# Editing a minibinder against a Parerythrobacter jejuensis nucleotidyltransferase family protein

The target is a nucleotidyltransferase family protein from Parerythrobacter jejuensis.

Target sequence: MMSPDLIASLVMVTRVMGEMQDEWWIIGSAAVALHGADPGPVADIDILLSERDASQLFPQLGIPIAPGGAHHQFASTVFGIWNDPPISVEFMAGLRVMRDSRMQDLQLHTRTPVTAGTVLVYVPTRPELEGMLRLFDRPKDAARLGALRLLD

Starting binder: SWTPEEKKNAKKLMKALLKSSKEKGEELSEEEKKELEKYFENDDEYNFKKFINKHSHLFTPSELHALAF

The two are predicted to dock like this:
């Protein structure tokens, strides 16, 4: 299910996230895979973290601190890409989503620890992950919801 | 397959890459250009995103955010 590249990349993620002060979550297709569903090939690992942790982490990784640009559906206060792992990692803080004609903060309140190979990572609980996918409402999010439903 | 909006964003990223790579003296080979165009035309998001990520230093974070997660 999870590729060797994904596992190797998650090991590198845990090494750099070890000093973070706040909760963080893997989201997107990697989170679907970590719940045991098949999201198809995983092109990147998406991580939601706090702004203060991003401010600490990005300089350590050589990533500029800059906003995620205005996309009509999504914006992030801080966004950066780390390409050192075999699978690229996307970090975002202050993620906002267009809902009811306004950008609204995305806040996650629950997480599930998951063992990936030898390391522990965090994903939203399945109900919260499913809620997030419904909110995003893109064709790929519907496919990800379908994949999660097959676990039932 | 991409929505019309996603296709438009991917096209903007492809054009930005071709421009930035040339300006910075890192112009893609003809084979790489054909590969990128093929991924774009076929709505091959997985390979398109991997290709973009290999060249992420040529983009701003704002540009890369358009195809995030």
């Amino acid at each position: 299910m999870m590729s060797p590249d994904l596992i190797a990349s998650l090991v590198m993620v845990t090494r750099v996230m070890g000093e973070m002060q706040d909760e963080w979550w893997i989201i997107g297709s990697a989170a679907v895979a970590l719940h045991g569903a098949d999201p198809g090939p995983v092109a990147d690992i998406d991580i939601l973290l706090s702004e203060r942790d991003a401010s600490q982490l990005f300089p350590q990784l050589g990533i500029p601190i800059a906003p995620g640009g205005a996309h009509h559906q999504f914006a992030s206060t801080v966004f950066g890409i780390w390409n050192d792992p075999p699978i690229s990692v996307e970090f975002m803080a202050g993620l906002r989503v267009m809902r009811d004609s306004r950008m609204q903060d995305l806040q996650l309140h629950t997480r599930t620890p998951v063992t990936a190979g030898t390391v522990l990572v965090y994903v939203p609980t399945r109900p919260e992950l499913e809620g997030m996918l419904r909110l995003f409402d893109r064709p790929k999010d519907a496919a990800r919801l379908g994949a999660l439903r097959l676990l039932d | 397959s991409w929505t019309p909006e996603e296709k438009k964003n991917a096209k903007k990223l492809m054009k930005a890459l071709l421009k930035s790579s040339k300006e910075k003296g890192e112009e893609l080979s003809e084979e790489e250009k054909k590969e990128l165009e093929k991924y774009f035309e076929n709505d091959d998001e997985y390979n398109f995103k991997k290709f973009i990520n290999k060249h992420s230093h040529l983009f701003t974070p704002s540009e890369l955010h358009a195809l995030a997660f």

All structures and outcomes here are model predictions, not experimental results.

## Mutant 1

The binder gets threonine in place of Ser62, which grazes the target around Gly69, and tryptophan in place of Ala68, which rests on target Phe79. Together they give a badly compromised predicted affinity. Trp68 gains a backbone hydrogen bond to target Lys140, but it and binder Pro61 both lose Phe79. Crowding is plausible, though the edits can't be separated here.

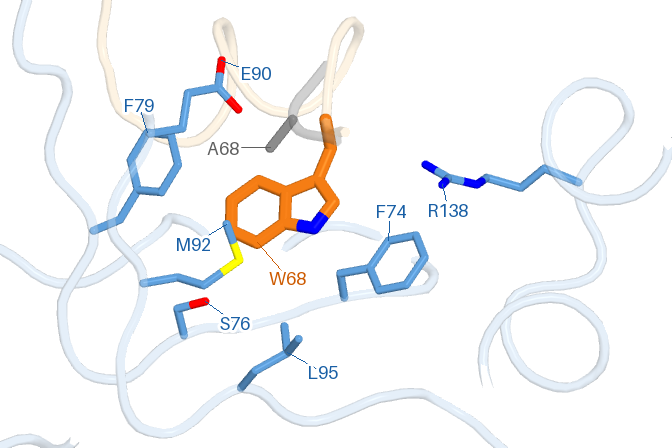
Tryptophan (orange) in place of Ala68 (gray), with target residues in blue, including Phe79 and Glu90. Each close-up shows one of several predicted models, with close polar atoms joined by dashes; only those that persist from model to model count as bonds in the text.

## Mutant 2

Histidine goes in place of binder Asn53, which touches target Ser88 and makes a backbone hydrogen bond to Asn83. Predicted affinity stays about level with the parent, the best design so far. His53 keeps both contacts and adds target Asp44 and Glu90, but binder Pro61 leaves Phe79, perhaps cancelling the gain. Asn53 stays.

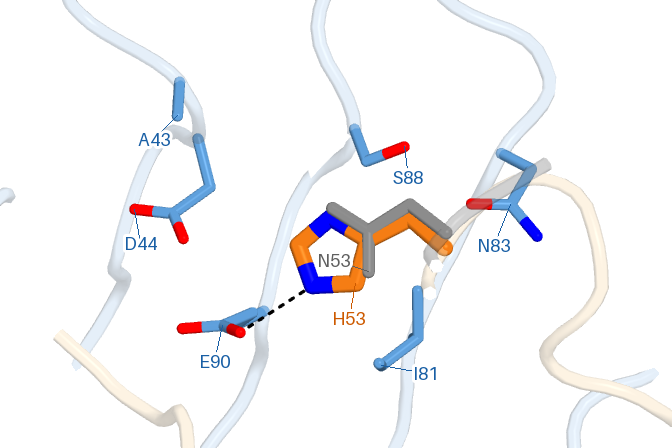
Histidine in place of Asn53, with target Asp44, Asn83, Ser88 and Glu90.

## Mutant 3

Next is arginine in place of binder His55, a third-helix residue with no lasting target contact. The model sees a better binder, and this becomes the parent. Arg55 makes no lasting contact either, so the interface doesn't explain the gain. Arginine's preference for helices might contribute.

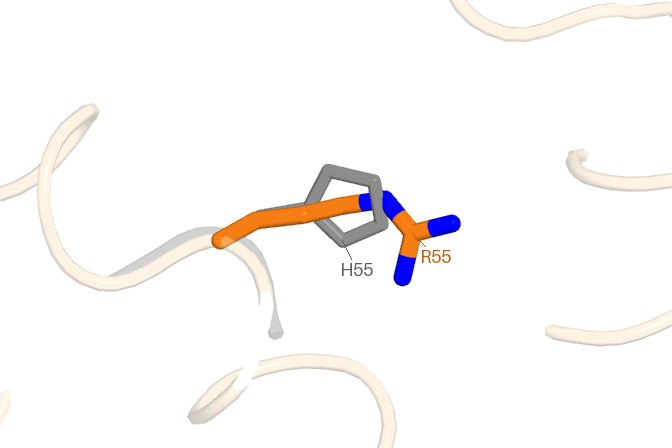
Arginine in place of His55, with no target residue near enough to draw.

## Mutant 4

Binder Tyr46 lies against the target's Pro41, Val42 and Ala43 loop. With tryptophan in place of it, affinity will probably decrease sharply. Trp46 still covers Pro41 and Ala43 and hydrogen-bonds to Val42's backbone, but binder Glu45 loses its packing against target Lys140. The larger ring may displace its neighbour.

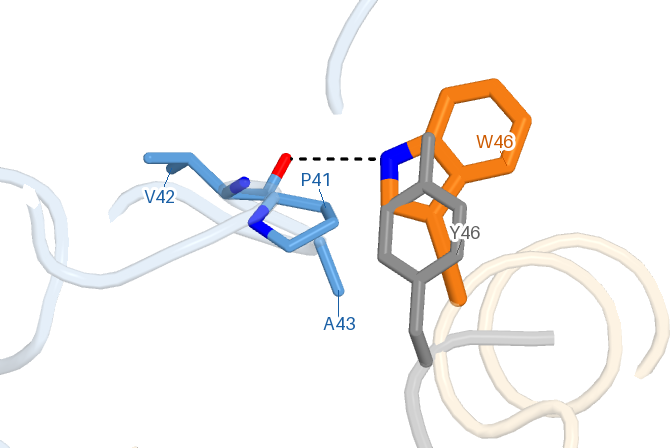
Tryptophan in place of Tyr46, with target Pro41, Val42 and Ala43.

## Mutant 5

Here we have methionine in place of Phe69, the binder's last residue. Phe69 sits among target Phe74, Met92, Leu95, Phe136, Asp46 and Arg138, its backbone bonding to Glu90, Arg138 and Lys140. The predicted affinity roughly equals the parent's, so Phe69 stays. Met69 keeps the hydrophobic partners and backbone bonds, suggesting this pocket doesn't need an aromatic ring.

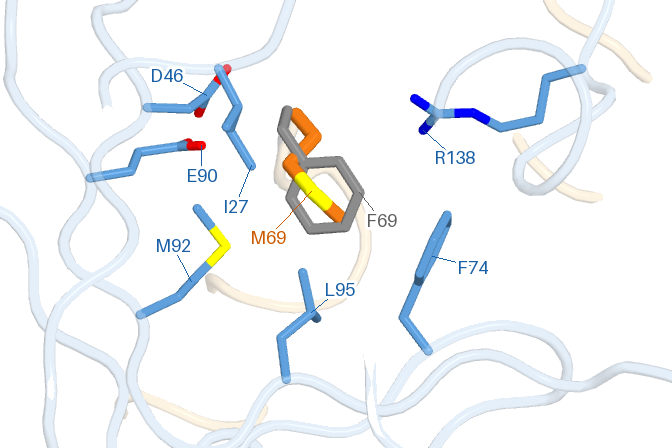
Methionine in place of Phe69, with target Phe74, Met92 and Leu95.

## Mutant 6

The binder takes leucine in place of Glu5, which touches target His72, and glycine in place of Ser56, which hydrogen-bonds to target Asn83. Modelled affinity is severely compromised. Leu5 still reaches His72, but Gly56 only brushes Asn83. Binder Lys49 also loses its salt bridge to target Glu90 and ends up near the like-charged Lys140. Glycine could loosen the third helix, but neither edit is tested alone.

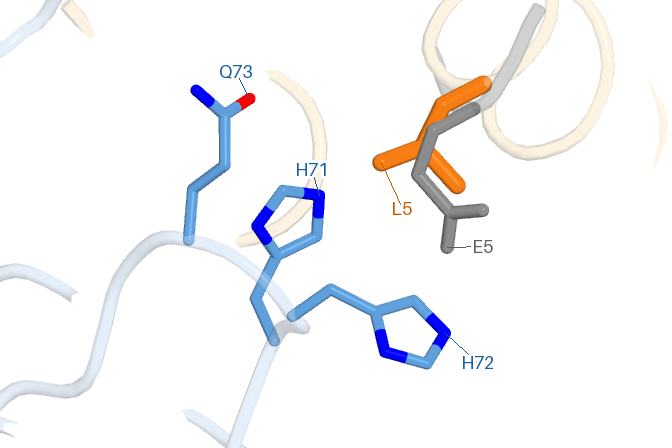
Leucine in place of Glu5, with target His71, His72 and Gln73.

## Mutant 7

This binder has lysine in place of Glu37, which has no stable target contact, and isoleucine in place of the pocket residue Phe69. Computed affinity stays about level, and neither edit is kept. Lys37 also finds no partner, while Ile69 holds target Phe74, Met92, Leu95 and Phe136, consistent with a pocket that accepts aliphatic side chains.

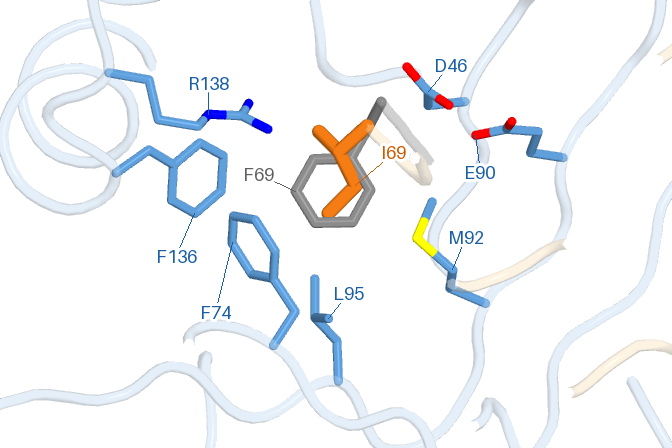
Isoleucine in place of Phe69, with target Phe74, Met92, Leu95 and Phe136.

## Mutant 8

Isoleucine in place of Phe69 is now paired with alanine in place of binder Pro61, which sits on target Ala66 and Phe79. This looks like a better binder in the model, and both edits carry forward. Ala61 keeps proline's partners and Ile69 fills the pocket, while binder Ser56 gains target Ile81 and binder Leu64 gains Phe79. A smaller residue at 61 may let the fourth helix settle closer. Mutant 7 hints that way too, but alanine is never tested alone.

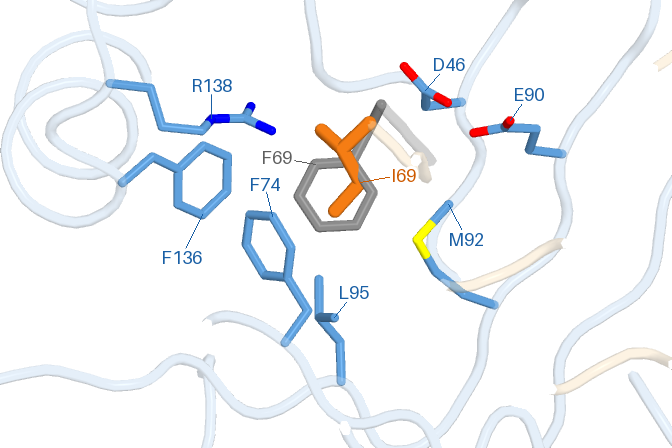
Isoleucine in place of Phe69, with target Asp46, Phe74, Met92 and Phe136.

## Mutant 9

With tyrosine in place of binder Ile69, which occupies the target's Phe74 and Met92 pocket, affinity is expected to decrease. Tyr69 hydrogen-bonds to target Ser76 but gives up Asp46 and Phe136, and binder His65 stops packing against Ser76. Since phenylalanine fits, the hydroxyl is the likelier problem.

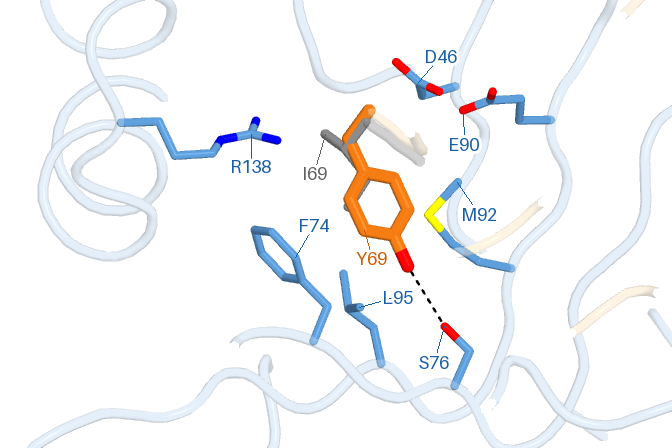
Tyrosine in place of Ile69, with target Phe74, Ser76 and Met92.

## Mutant 10

Tryptophan goes in place of binder Leu64, which covers target Phe79 and Ile81. The predicted affinity trails the parent's by a long way. Trp64 touches the same pair, but binder Ala61 comes off target Ala66, so the extra bulk may prop the helix away.

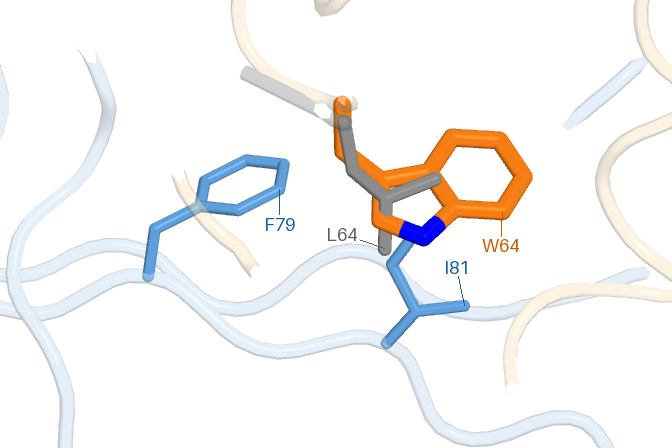
Tryptophan in place of Leu64, with target Phe79 and Ile81.

## Mutant 11

Back in the target's hydrophobic pocket, proline in place of binder Ile69 gives a predicted affinity that is roughly conserved. Pro69 retains target Phe74, Met92 and Phe136, but of the backbone bonds only the one to Arg138 survives. That packing may suffice, perhaps helped by a new backbone bond between binder Ser62 and target His71. Ile69 stays.

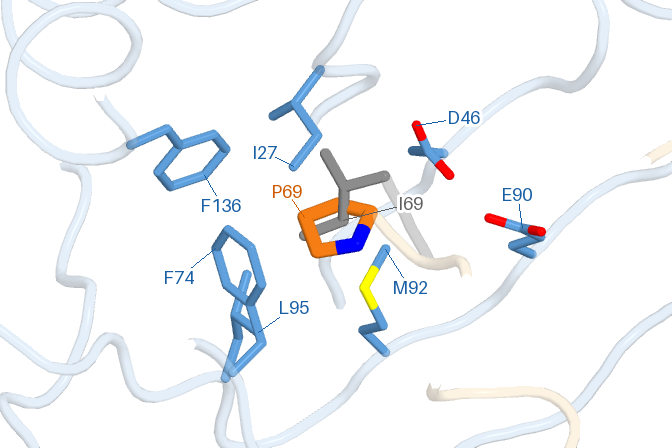
Proline in place of Ile69, with target Phe74, Met92 and Phe136.

## Mutant 12

Binder Glu45 forms a salt bridge with target Lys140. With lysine in place of it, predicted affinity falls steeply. Lys45 holds no target contact, and the likely reason is that an attraction has become a repulsion.

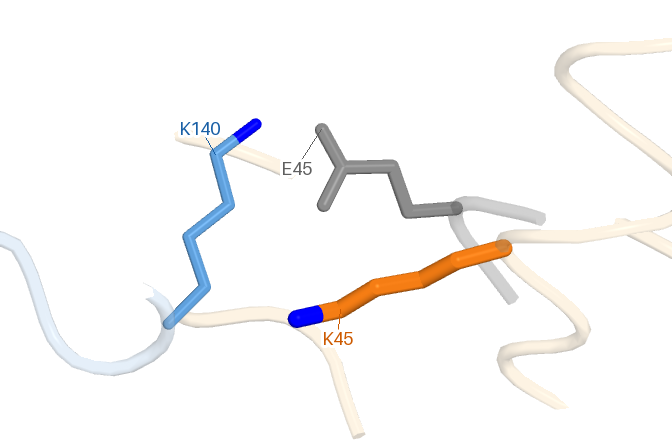
Lysine in place of Glu45, with target Lys140.

## Mutant 13

Valine goes in place of binder Ala61, which touches target Ala66 and Phe79. The model sees a much worse binder. Val61 keeps both partners, but the contacts gained in mutant 8, binder Ser56 with Ile81 and binder Leu64 with Phe79, disappear. Its branched side chain probably fits this tight spot poorly.

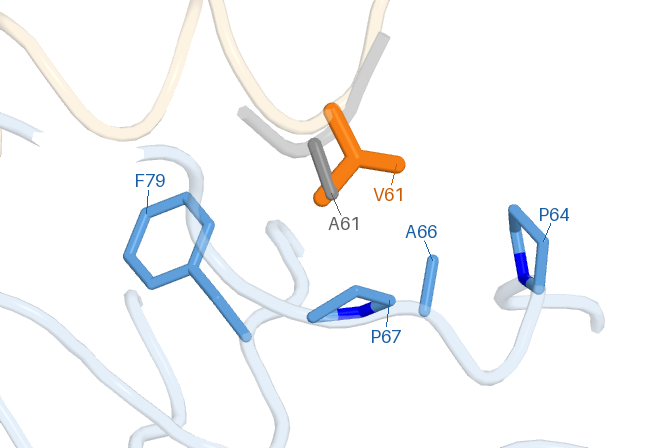
Valine in place of Ala61, with target Ala66, Pro67 and Phe79.

## Mutant 14

With arginine in place of binder Ala68, which rests on target Phe79, affinity will probably decrease. Arg68 keeps Phe79 and adds a salt bridge to target Glu90 and a backbone bond to Arg138. The contacts don't explain the loss, though confining a long, charged side chain may cost more than it earns.

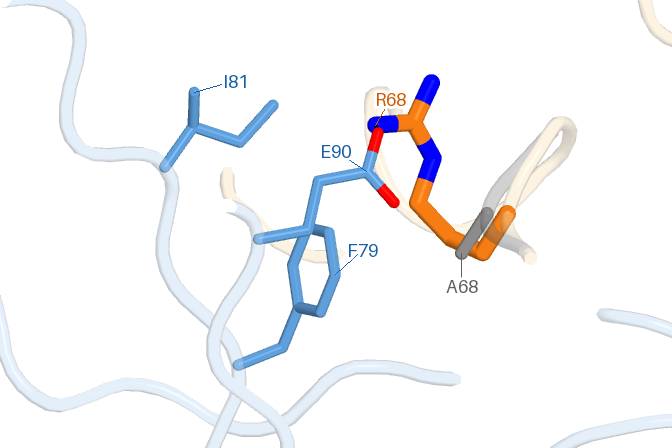
Arginine in place of Ala68, with target Phe79, Ile81 and Glu90.

## Mutant 15

Isoleucine goes in place of binder Leu67, which only skims target Glu90. The computed affinity about equals the parent's, and Leu67 stays. Ile67 makes no persistent contact, so this position probably adds little to the interface.

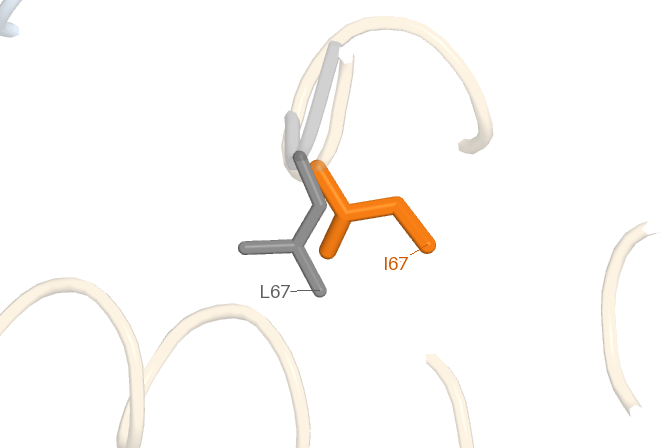
Isoleucine in place of Leu67, with no target residue near enough to draw.

## Mutant 16

In the parent, binder Asn9 just brushes target His71. Leucine in place of it leaves predicted affinity essentially conserved and isn't kept. Leu9 grazes target His71 and His72, apparently too lightly for its hydrophobicity to pay.

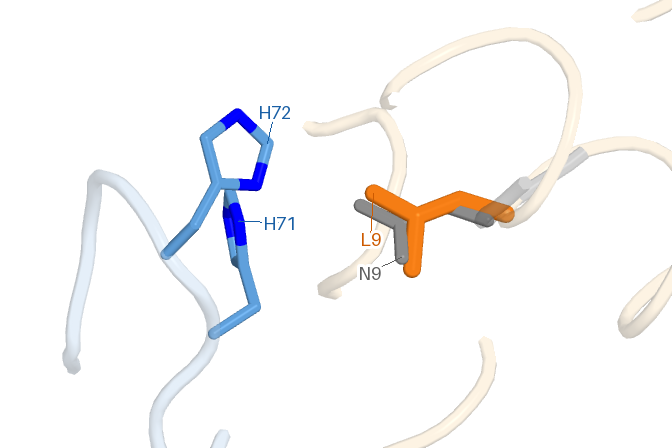
Leucine in place of Asn9, with target His71 and His72.

## Mutant 17

The binder gets tyrosine in place of Glu45, the partner of target Lys140, and methionine in place of His65, which lies against target Gly68, Phe74, Ala75 and Phe79 and hydrogen-bonds to Ser76. Predicted affinity stays about level, so the parent stands. Tyr45 leans on target Ala43, and Met65 covers Gly69, Phe74, Ala75 and Phe79. New packing may offset the lost polar bonds, or one edit may mask the other. This suggests that mutant 12 suffers from its positive charge as well as the missing salt bridge.

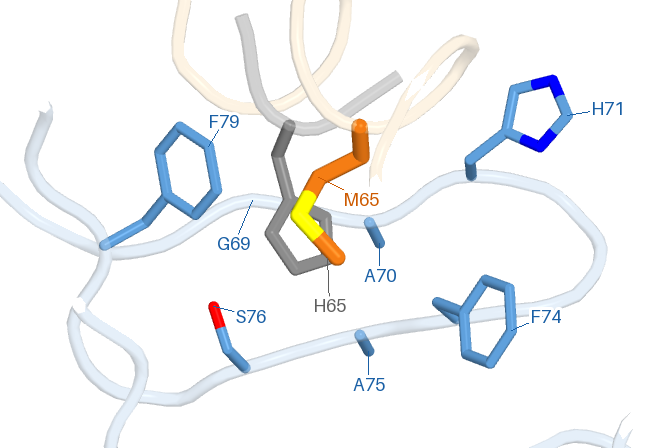
Methionine in place of His65, with target Phe74, Ala75, Ser76 and Phe79.

## Mutant 18

Tryptophan in place of binder Ala68, beside target Phe79, now comes alone. The model sees a far worse binder. Trp68 trades Phe79 for target Glu90, binder Leu64 also loses Phe79, and binder Ile69 loses its backbone bond to Glu90. Along with mutants 1 and 14, this suggests there is little room at 68.

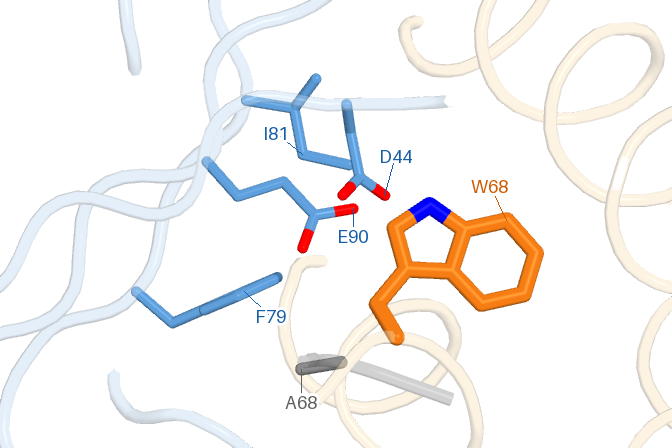
Tryptophan in place of Ala68, with target Asp44, Phe79, Ile81 and Glu90.

## Mutant 19

With leucine in place of binder Phe59, a loop residue without lasting target contact, affinity is expected to increase, and the edit is kept. Leu59 has no lasting contact either, but binder Ser62 and His65 both regain target His71. The effect is probably indirect, perhaps through how the loop positions the fourth helix.

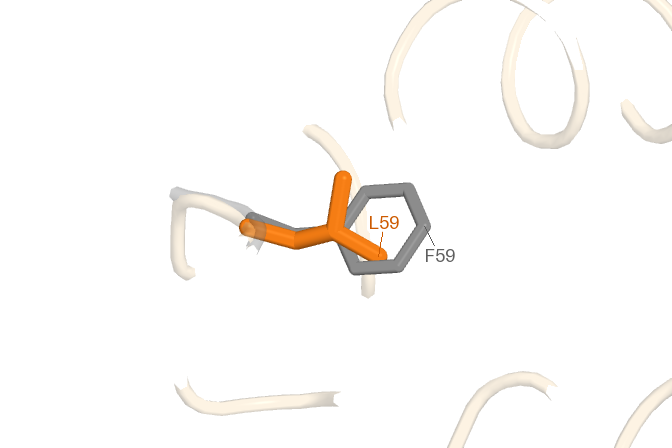
Leucine in place of Phe59, with no target residue near enough to draw.

## What this target wants from a binder

Mutant 19 is the best design overall, carrying Arg55, Leu59, Ala61 and Ile69. It is predicted to bind far better than the starting design, with a confidently modelled interface.

Final binder: SWTPEEKKNAKKLMKALLKSSKEKGEELSEEEKKELEKYFENDDEYNFKKFINKRSHLLTASELHALAI

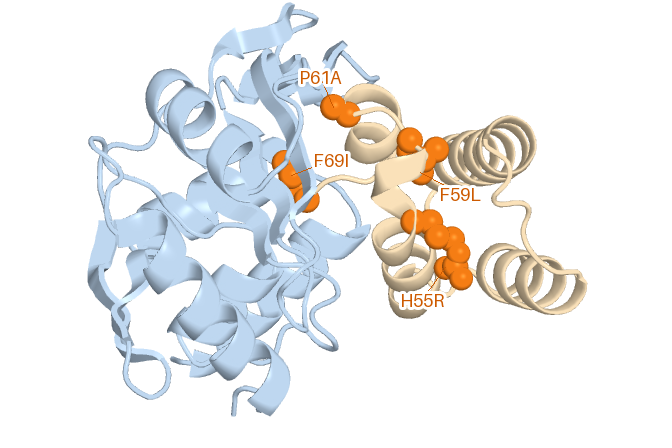
The final complex, with the target pale blue, the binder pale orange and the side chains that differ from the start as orange spheres.

The predictions favor a close fit around target Ala66, Phe79 and Ile81, with alanine at binder positions 61 and 68 and leucine at 64. Binder His65 spans target His71, Phe74, Ser76 and Phe79, though methionine is tolerated alongside Tyr45. Position 69 needs a nonpolar side chain for the target's Phe74, Met92 and Leu95 pocket, where isoleucine, phenylalanine, methionine and proline all serve.

On the binder's third helix, the favored design keeps Tyr46 on the target's Pro41 loop, Glu45 paired with Lys140, Lys49 paired with Asp44 and Glu90, and Asn53 and Ser56 bonded to Asn83. Arg55 and Leu59 help in the model without lasting target contact, so positions behind the interface deserve attention too.

The predictions argue against tryptophan at binder positions 46, 64 and 68, valine at 61, arginine at 68, tyrosine at 69 and lysine at 45. They also disfavor Leu5 combined with Gly56. Extra contacts from a larger side chain seem to count for little here, especially when its neighbours lose theirs.